A binder for this site on FliW, a flagellar assembly factor from a Chloroflexota bacterium, faced a mixed chemical problem. The surface offered exposed nonpolar side chains, backbone groups available for hydrogen bonding along a strand, and acidic residues in the neighboring loops. Covering nonpolar surface is generally favorable, but polar groups covered along with it need partners to replace the water they lose.

The target sequence was: MMTAPAMTTAELNFPEGLVGCPEWQHFVLESNPAMAPVVLLNSTDEPILSLPAVNPWLVKPDYAPTLGDADRLALAPESDSDLEWLAVLNIQPEPLRVTANLLGPLVVNRRTGMARQVILSNSGYPAAYPIQAPWQPAAGPEVRHARPDATA

The starting design, a 65-residue minibinder with three helices, was: SRRRFDLGLSDEAVEEMEERARLLEEYVRALRAGDREAVERFERRVREDPSLRGFGYDEFREARR

Folding the sequences together gives this model.
């Protein structure tokens, strides 16, 4: 029996919630092929809310976040390959404008579903990094040395 | 850079993003206006059809505070 590519889901738990919204702790991560590469974090604490997000290296190939010791300890990865990074998107519809929060990415332990919003203080990364609309391949130079990480 | 080329959004996905952002703006507008009937109607529709969830974060957070 052949099956078409299907939407998949995973439960995520942010024990400290999102910055400014500590009550938003429980999300279902939805990966729908029709929306790829955008994934959706659907809040179960606020049912009308969905947070679109992407792998931040798709919008900024030279992104170089560092995970502090306290954040790493809270996420409790067995190895760095457990961790997945997401940048939440803000979308203005008329005119269409999309930005990615590179200052406060979400980091998920994909093995356990434990997640945190990590604030990259003093990094210089913006909370509203502009993305061309419609979403396009980067216009800039190719990244010759693809990210060394396994997170792609 | 080549991965970004391979992961371009379809026109349908862009339209979906735009529509879902518009839905959130409608909800936030109802919240700010204190239009409880519109808020409850919107919440019921999303409960019955989760594809109507709004896309957003900053504006919704501000409206809740």

All structures here were computed, and every outcome was a prediction drawn from a modeled interface, not a measurement. Each design added one mutation to the current lead, meaning the best design so far.

## Design 1: Ala13Glu

Ala13, in the binder's first helix, rested against the target's Met35. Replacing it with glutamate was predicted to be unfavorable for binding, and the starting design remained the current lead. The glutamate kept that contact, reached the target's Ala34 and hydrogen bonded to the backbone of its Ala36. The added contacts may not have repaid the cost of drawing a charge partly out of water.

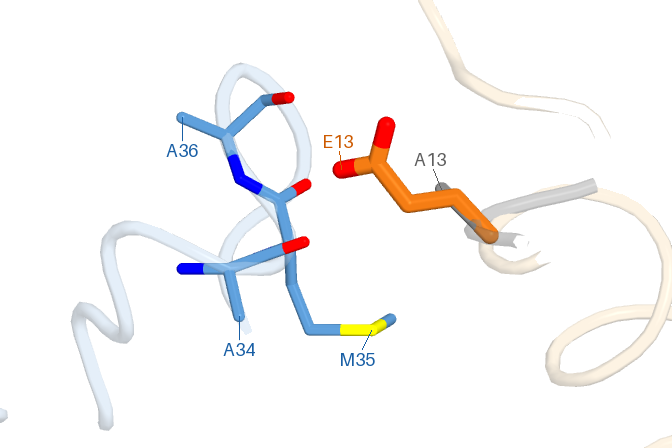
Ala13Glu is shown with the old side chain in gray, the new one in orange, and target residues Ala34, Met35 and Ala36 in blue. Here and below, any dashes link polar atoms that lie close in one sampled model; some don't hold up in repeat predictions, and the text doesn't count them.

## Design 2: Gly56Val

Gly56, in the loop before the binder's third helix, made a backbone-to-backbone hydrogen bond with the target's Ser50. The predicted outcome for valine, compared with the current lead, was a large loss. Valine kept the bond and touched the target's Leu49 and Leu51, but the binder's Arg53 and Tyr57 each lost a hydrogen bond to target backbone. A branched side chain probably distorted a closely fitted loop.

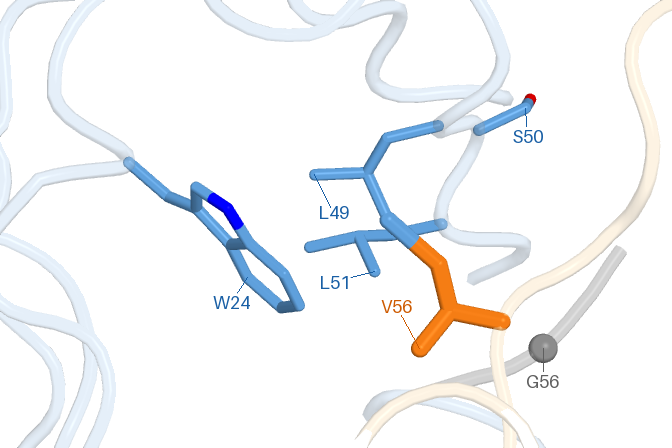
Gly56Val is shown with target residues Trp24, Leu49, Ser50 and Leu51.

## Design 3: Phe42Tyr

Phe42, in the binder's second helix, lay against the target's Ile48. With tyrosine there, recognition of the target was predicted to improve, and this design became the current lead. The ring still met Ile48, so the contacts did not explain the gain. The added hydroxyl may have suited a partly exposed position.

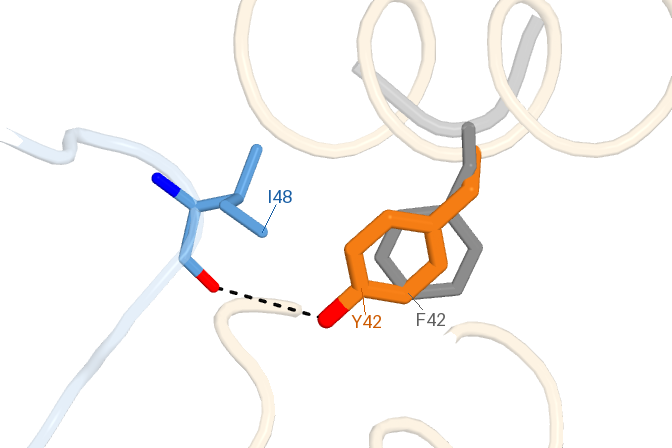
Phe42Tyr is shown beside the target's Ile48.

## Design 4: Tyr27Phe

Tyr27, in the binder's first helix, also touched the target's Ile48. Removing its hydroxyl was likely a major setback, according to the prediction, and was not kept. The binder shifted its pose: Phe27 lay against the target's Ile91 and Leu96, and the binder's Tyr42 lost hold of Ile48. The hydroxyl may have helped set the ring's position, perhaps by making that more nonpolar location less attractive.

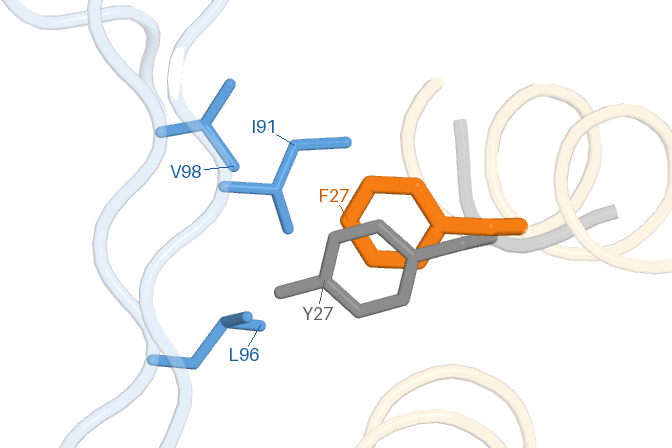
Tyr27Phe is shown with target residues Ile91, Leu96 and Val98, with the old binder laid onto the new pose.

## Design 5: Phe60Arg

Phe60, in the binder's third helix, sat among the target's Trp24, Glu46, Ile48 and Leu49. Computationally, the binder carrying arginine bound far less favorably than the current lead. Arginine stayed on Trp24 and formed a salt bridge with Glu46, but left both aliphatic residues, and the binder's Gly54 lost its backbone bond to Ile48. The charge pair was apparently a poor exchange for nonpolar packing.

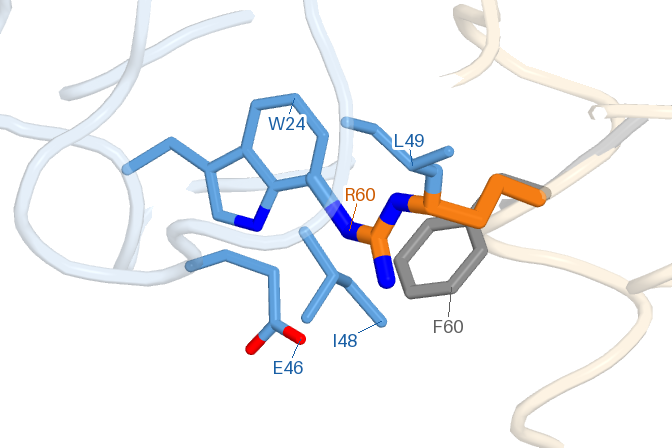
Phe60Arg is shown among target residues Trp24, Glu46, Ile48 and Leu49.

## Design 6: Leu7Ile

Leu7, in the binder's N-terminal loop, touched the target's Pro37, Val59 and Ile131. The predicted affinity of the isoleucine variant came out about even with the current lead, so leucine stayed. Isoleucine kept those partners and added the target's Leu58, suggesting that this nonpolar patch accepted either shape.

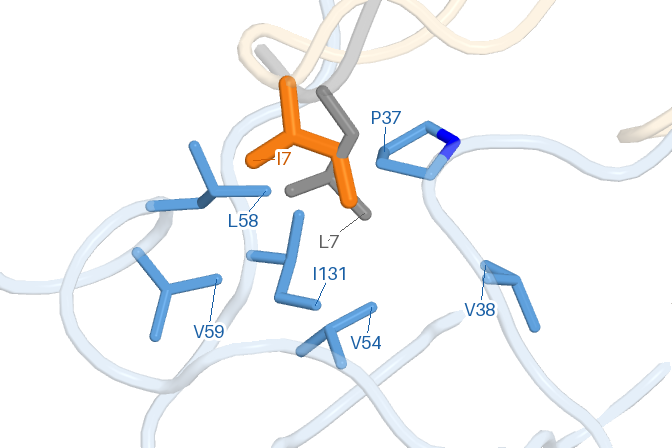
Leu7Ile is shown with target residues including Pro37, Leu58, Val59 and Ile131.

## Design 7: Gly56Lys

The binder's Gly56, paired through its backbone with the target's Ser50, was next changed to lysine. The modeled effect on binding was strongly unfavorable. Like valine, lysine kept the bond and reached the target's Leu49 and Leu51 while contacts elsewhere gave way, including that of binder Arg61 with target Gly20. Two such different replacements faring alike suggested a need for glycine's small size or backbone freedom.

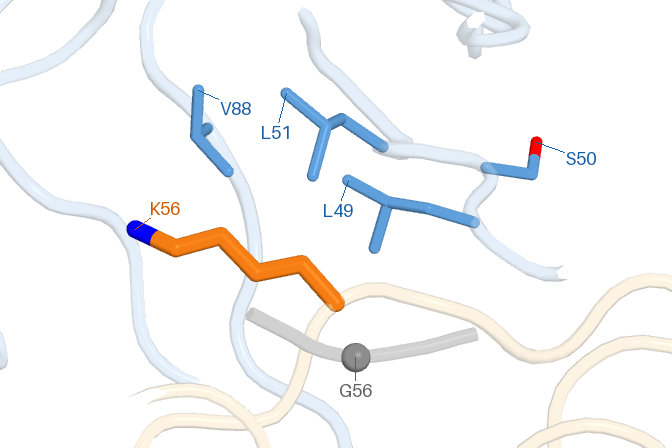
Gly56Lys is shown with target residues Leu49, Ser50, Leu51 and Val88.

## Design 8: Ala21Glu

Ala21, in the binder's first helix, nestled against the target's Ile91 and Pro93. Relative to the current lead, the computed outcome for glutamate was a large loss. Only the Pro93 contact survived, and farther away the binder's Glu43 came off the target's Ile48. A nonpolar spot fitted to a methyl group probably could not accommodate a larger, charged side chain.

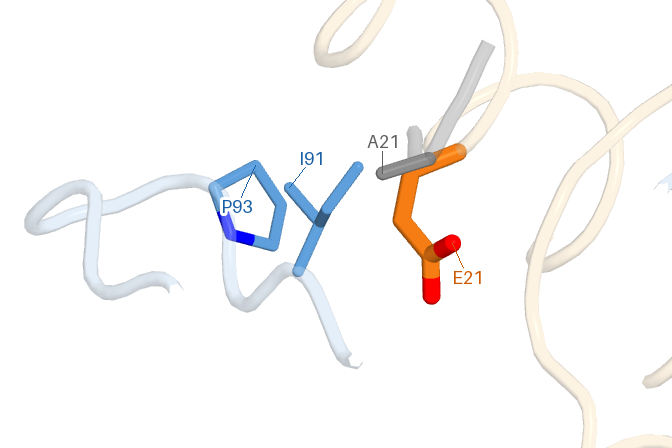
Ala21Glu is shown beside target residues Ile91 and Pro93.

## Design 9: Phe55Lys

Phe55, in the loop between the binder's second and third helices, contacted the target's Met35, Leu40, Ser50, Pro52 and Ile91. With lysine in its place, recognition was expected to deteriorate sharply. The modeled complex was too uncertain for new contacts to be read. Trading a broad ring for a flexible, charged chain in these mostly nonpolar surroundings plausibly removed an anchor.

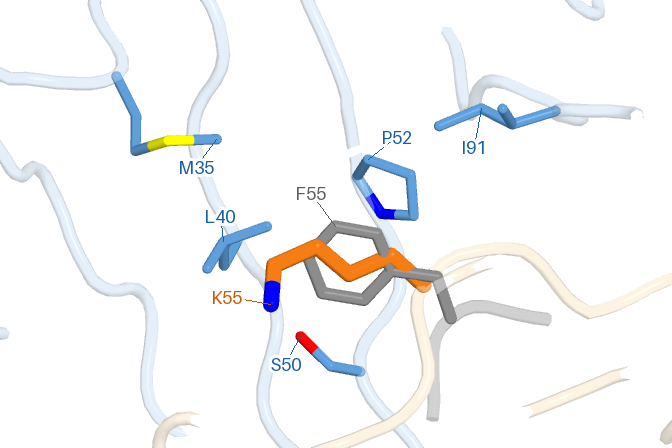
Phe55Lys is shown with target residues Met35, Leu40, Ser50, Pro52 and Ile91.

## Design 10: Arg53Val

Arg53, in the same binder loop, stretched across the target's Asn42 and Pro47 through Ser50, hydrogen bonding to the backbone of Ser43 and Pro47. Valine was likely a setback for predicted binding. It touched only Ile48 and Ser50, and the binder's neighboring Gly54 lost its backbone bonds to both. Arginine's reach and hydrogen bonds probably helped hold the loop against the target.

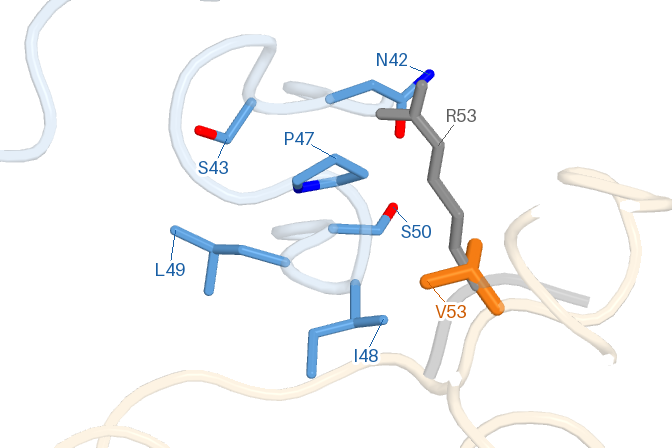
Arg53Val is shown with target residues Asn42, Ser43 and Pro47 through Ser50.

## Design 11: Asp6Glu

Asp6, in the binder's N-terminal loop, touched and hydrogen bonded to the target's Trp135. Computationally, the glutamate variant bound comparably to the current lead, and it was not kept. The longer acid moved to the target's Gln132, while the binder's Arg64 gained a salt bridge with target Glu23. The original hydrogen bond was apparently dispensable, or its loss was offset.

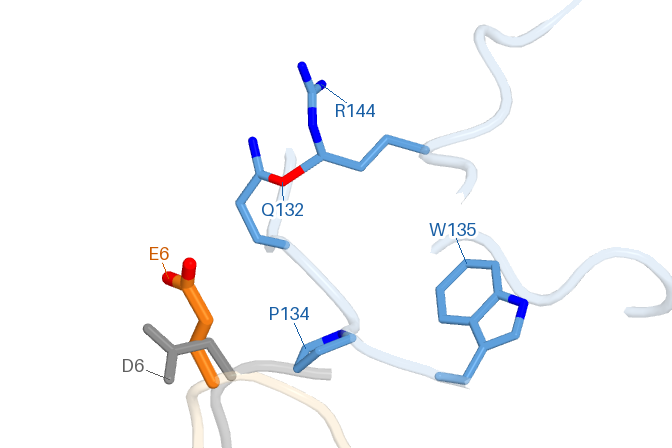
Asp6Glu is shown with target residues Gln132, Pro134, Trp135 and Arg144.

## Design 12: Phe60Leu

The binder's Phe60, still seated among the target's Trp24, Glu46, Ile48 and Leu49, was changed to leucine. This variant's predicted affinity came out ahead, and it became the current lead, carrying Phe42Tyr with it. Leucine kept all those partners, although the backbone bond between binder Gly56 and target Ser50 disappeared. Taken with the arginine result, this suggested that the position needed nonpolar bulk but no aromatic ring, and that leucine fitted more easily.

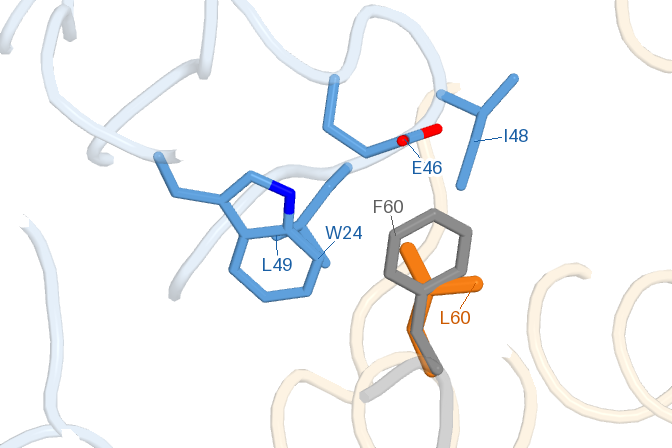
Phe60Leu is shown among target residues Trp24, Glu46, Ile48 and Leu49.

## Design 13: Arg61Ala

Arg61, in the binder's third helix, lay over the target's Gly20 and Cys21. Shortening it to alanine had essentially no predicted effect on binding, and arginine was retained. Alanine touched the target's Trp24 instead, so the long side chain's contacts with that target loop probably contributed little.

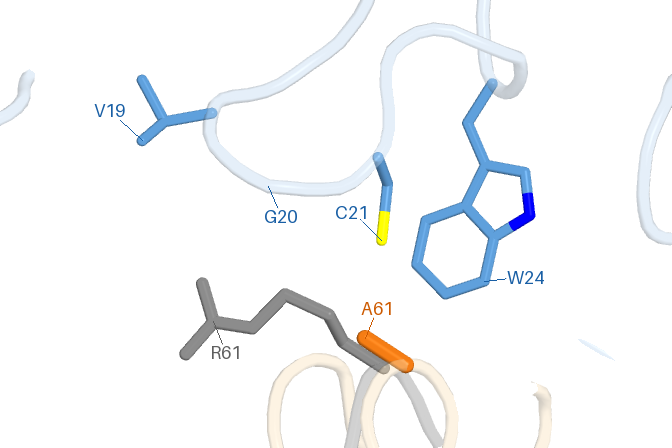
Arg61Ala is shown with target residues Val19, Gly20, Cys21 and Trp24.

## Design 14: Leu24Met

Leu24, in the binder's first helix, only grazed the target's Ile48. The predicted outcome for methionine was a gain, and the mutation joined Phe42Tyr and Phe60Leu in the current lead. Methionine settled against Ile48, and elsewhere the binder's Tyr57 gained a hydrogen bond to the target's Gln117. The longer, unbranched side chain probably closed a gap that leucine had left at this nonpolar surface.

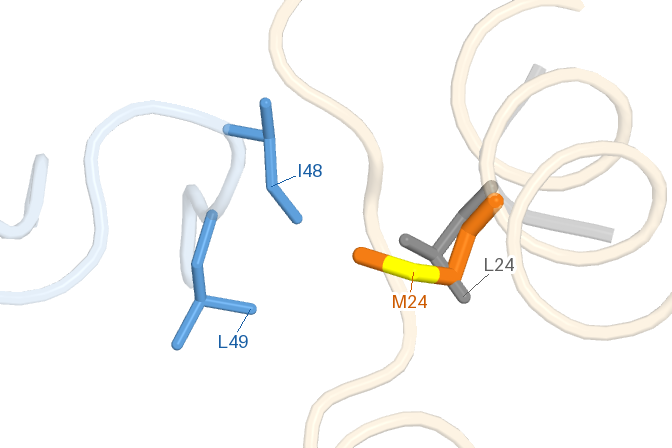
Leu24Met is shown beside target residues Ile48 and Leu49.

## Design 15: Arg20Phe

Arg20, in the binder's first helix, made only glancing contact with the target's Leu40 and Ser50. With phenylalanine there, recognition was predicted to deteriorate. The ring found no lasting partner on the target, and the binder's Met24 and Arg53 both lost contact with target Ile48. The added nonpolar bulk seemed to disturb nearby packing while supplying none of its own.

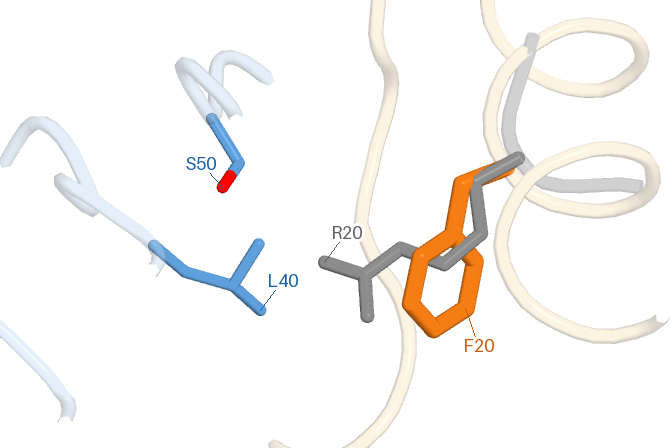
Arg20Phe is shown with target residues Leu40 and Ser50.

## Design 16: Arg4Pro

Arg4, near the binder's N-terminus, brushed the target's Gln132. By the prediction, proline was likely a wash, and the current lead stood. Proline made no consistent target contact, and the bond between binder Tyr57 and target Gln117 was lost. Tolerance of so drastic a mutation suggested that this position contributed little.

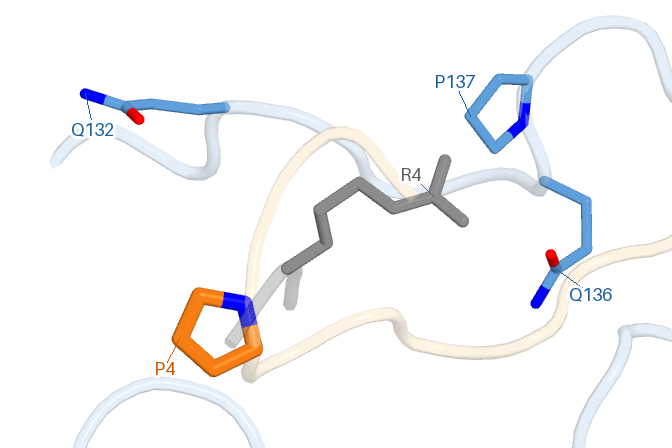
Arg4Pro is shown with target residues Gln132, Gln136 and Pro137.

## Design 17: Val14Leu

Val14, in the binder's first helix, leaned on the target's Trp135. In the computation, the leucine variant bound about as well as the current lead, and it was not carried forward. Leucine met the target's Leu96 instead, and the binder's Glu18 gained a hydrogen bond to the backbone of target Glu94, while binder Tyr57 lost its bond to target Gln117. These exchanges may have roughly canceled.

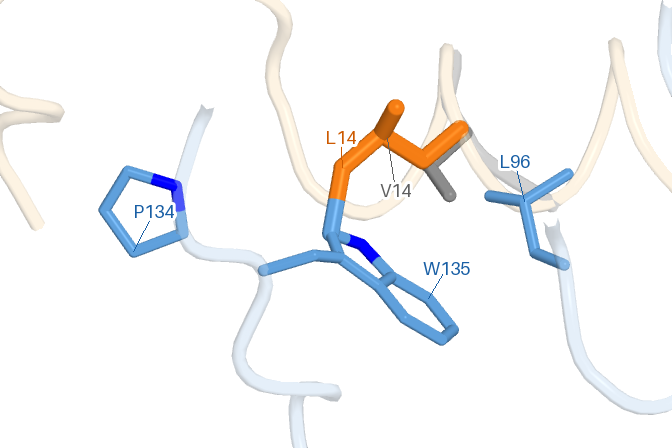
Val14Leu is shown with target residues Leu96, Pro134 and Trp135.

## Design 18: Arg3Lys

Arg3, in the binder's N-terminal loop, scarcely reached the target's Gln132. The modeled affinity of the lysine variant came out about even, leaving the current lead in place. Lysine preserved the charge and had no stable target partner, as might be expected at the fringe of an interface. The bond from binder Tyr57 to target Gln117 again vanished without evident cost, suggesting that it mattered little.

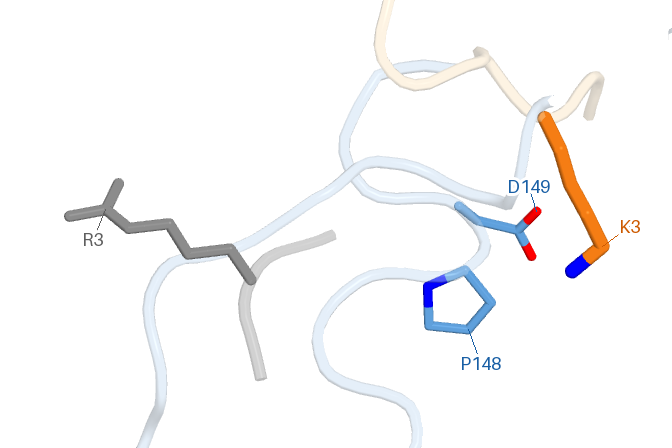
Arg3Lys is shown with target residues Pro148 and Asp149, with the old binder laid onto the new pose.

## What the predictions favored

The best design combined Leu24Met, Phe42Tyr and Phe60Leu, giving the sequence: SRRRFDLGLSDEAVEEMEERARLMEEYVRALRAGDREAVERYERRVREDPSLRGFGYDELREARR

It was predicted to bind far better than the starting design, with a confidently modeled interface. Each retained mutation sat against the target's Ile48.

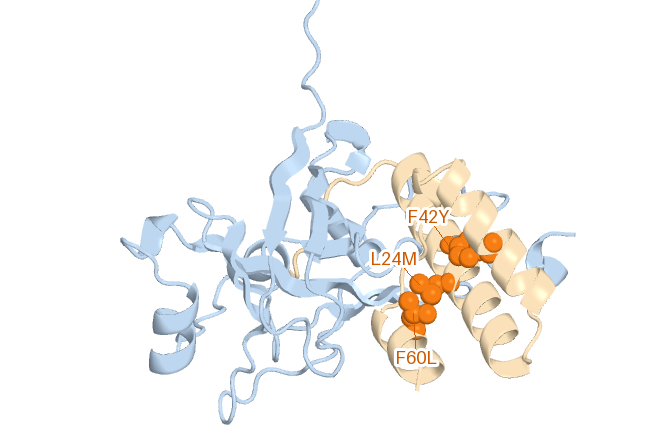
The final complex is shown with the target in pale blue, the binder in pale orange, and the side chains changed by Leu24Met, Phe42Tyr and Phe60Leu as orange spheres.

The predictions favored surrounding the target's Ile48 with well-fitted, largely nonpolar binder side chains: methionine at 24, tyrosine at 27 and 42, and leucine at 60, which also covered the target's Trp24 and Leu49. They also favored preserving the binder loop that ran along the target's strand, with a long, hydrogen-bonding Arg53, backbone pairing through Gly54, the ring of Phe55 on nonpolar surface, and glycine at 56. Binder positions 13 and 21 were better served by a small alanine than by glutamate, while positions 3, 4, 6, 7, 14 and 61 each tolerated the one mutation tried without benefit.

The changes to avoid, by these predictions, were placing charge against the target's nonpolar patches, adding a side chain at binder position 56, shortening Arg53, removing the hydroxyl of Tyr27, and putting a bulky ring at position 20. A new salt bridge or hydrogen bond was not enough to improve predicted binding when the side chain that made it otherwise suited its surroundings poorly.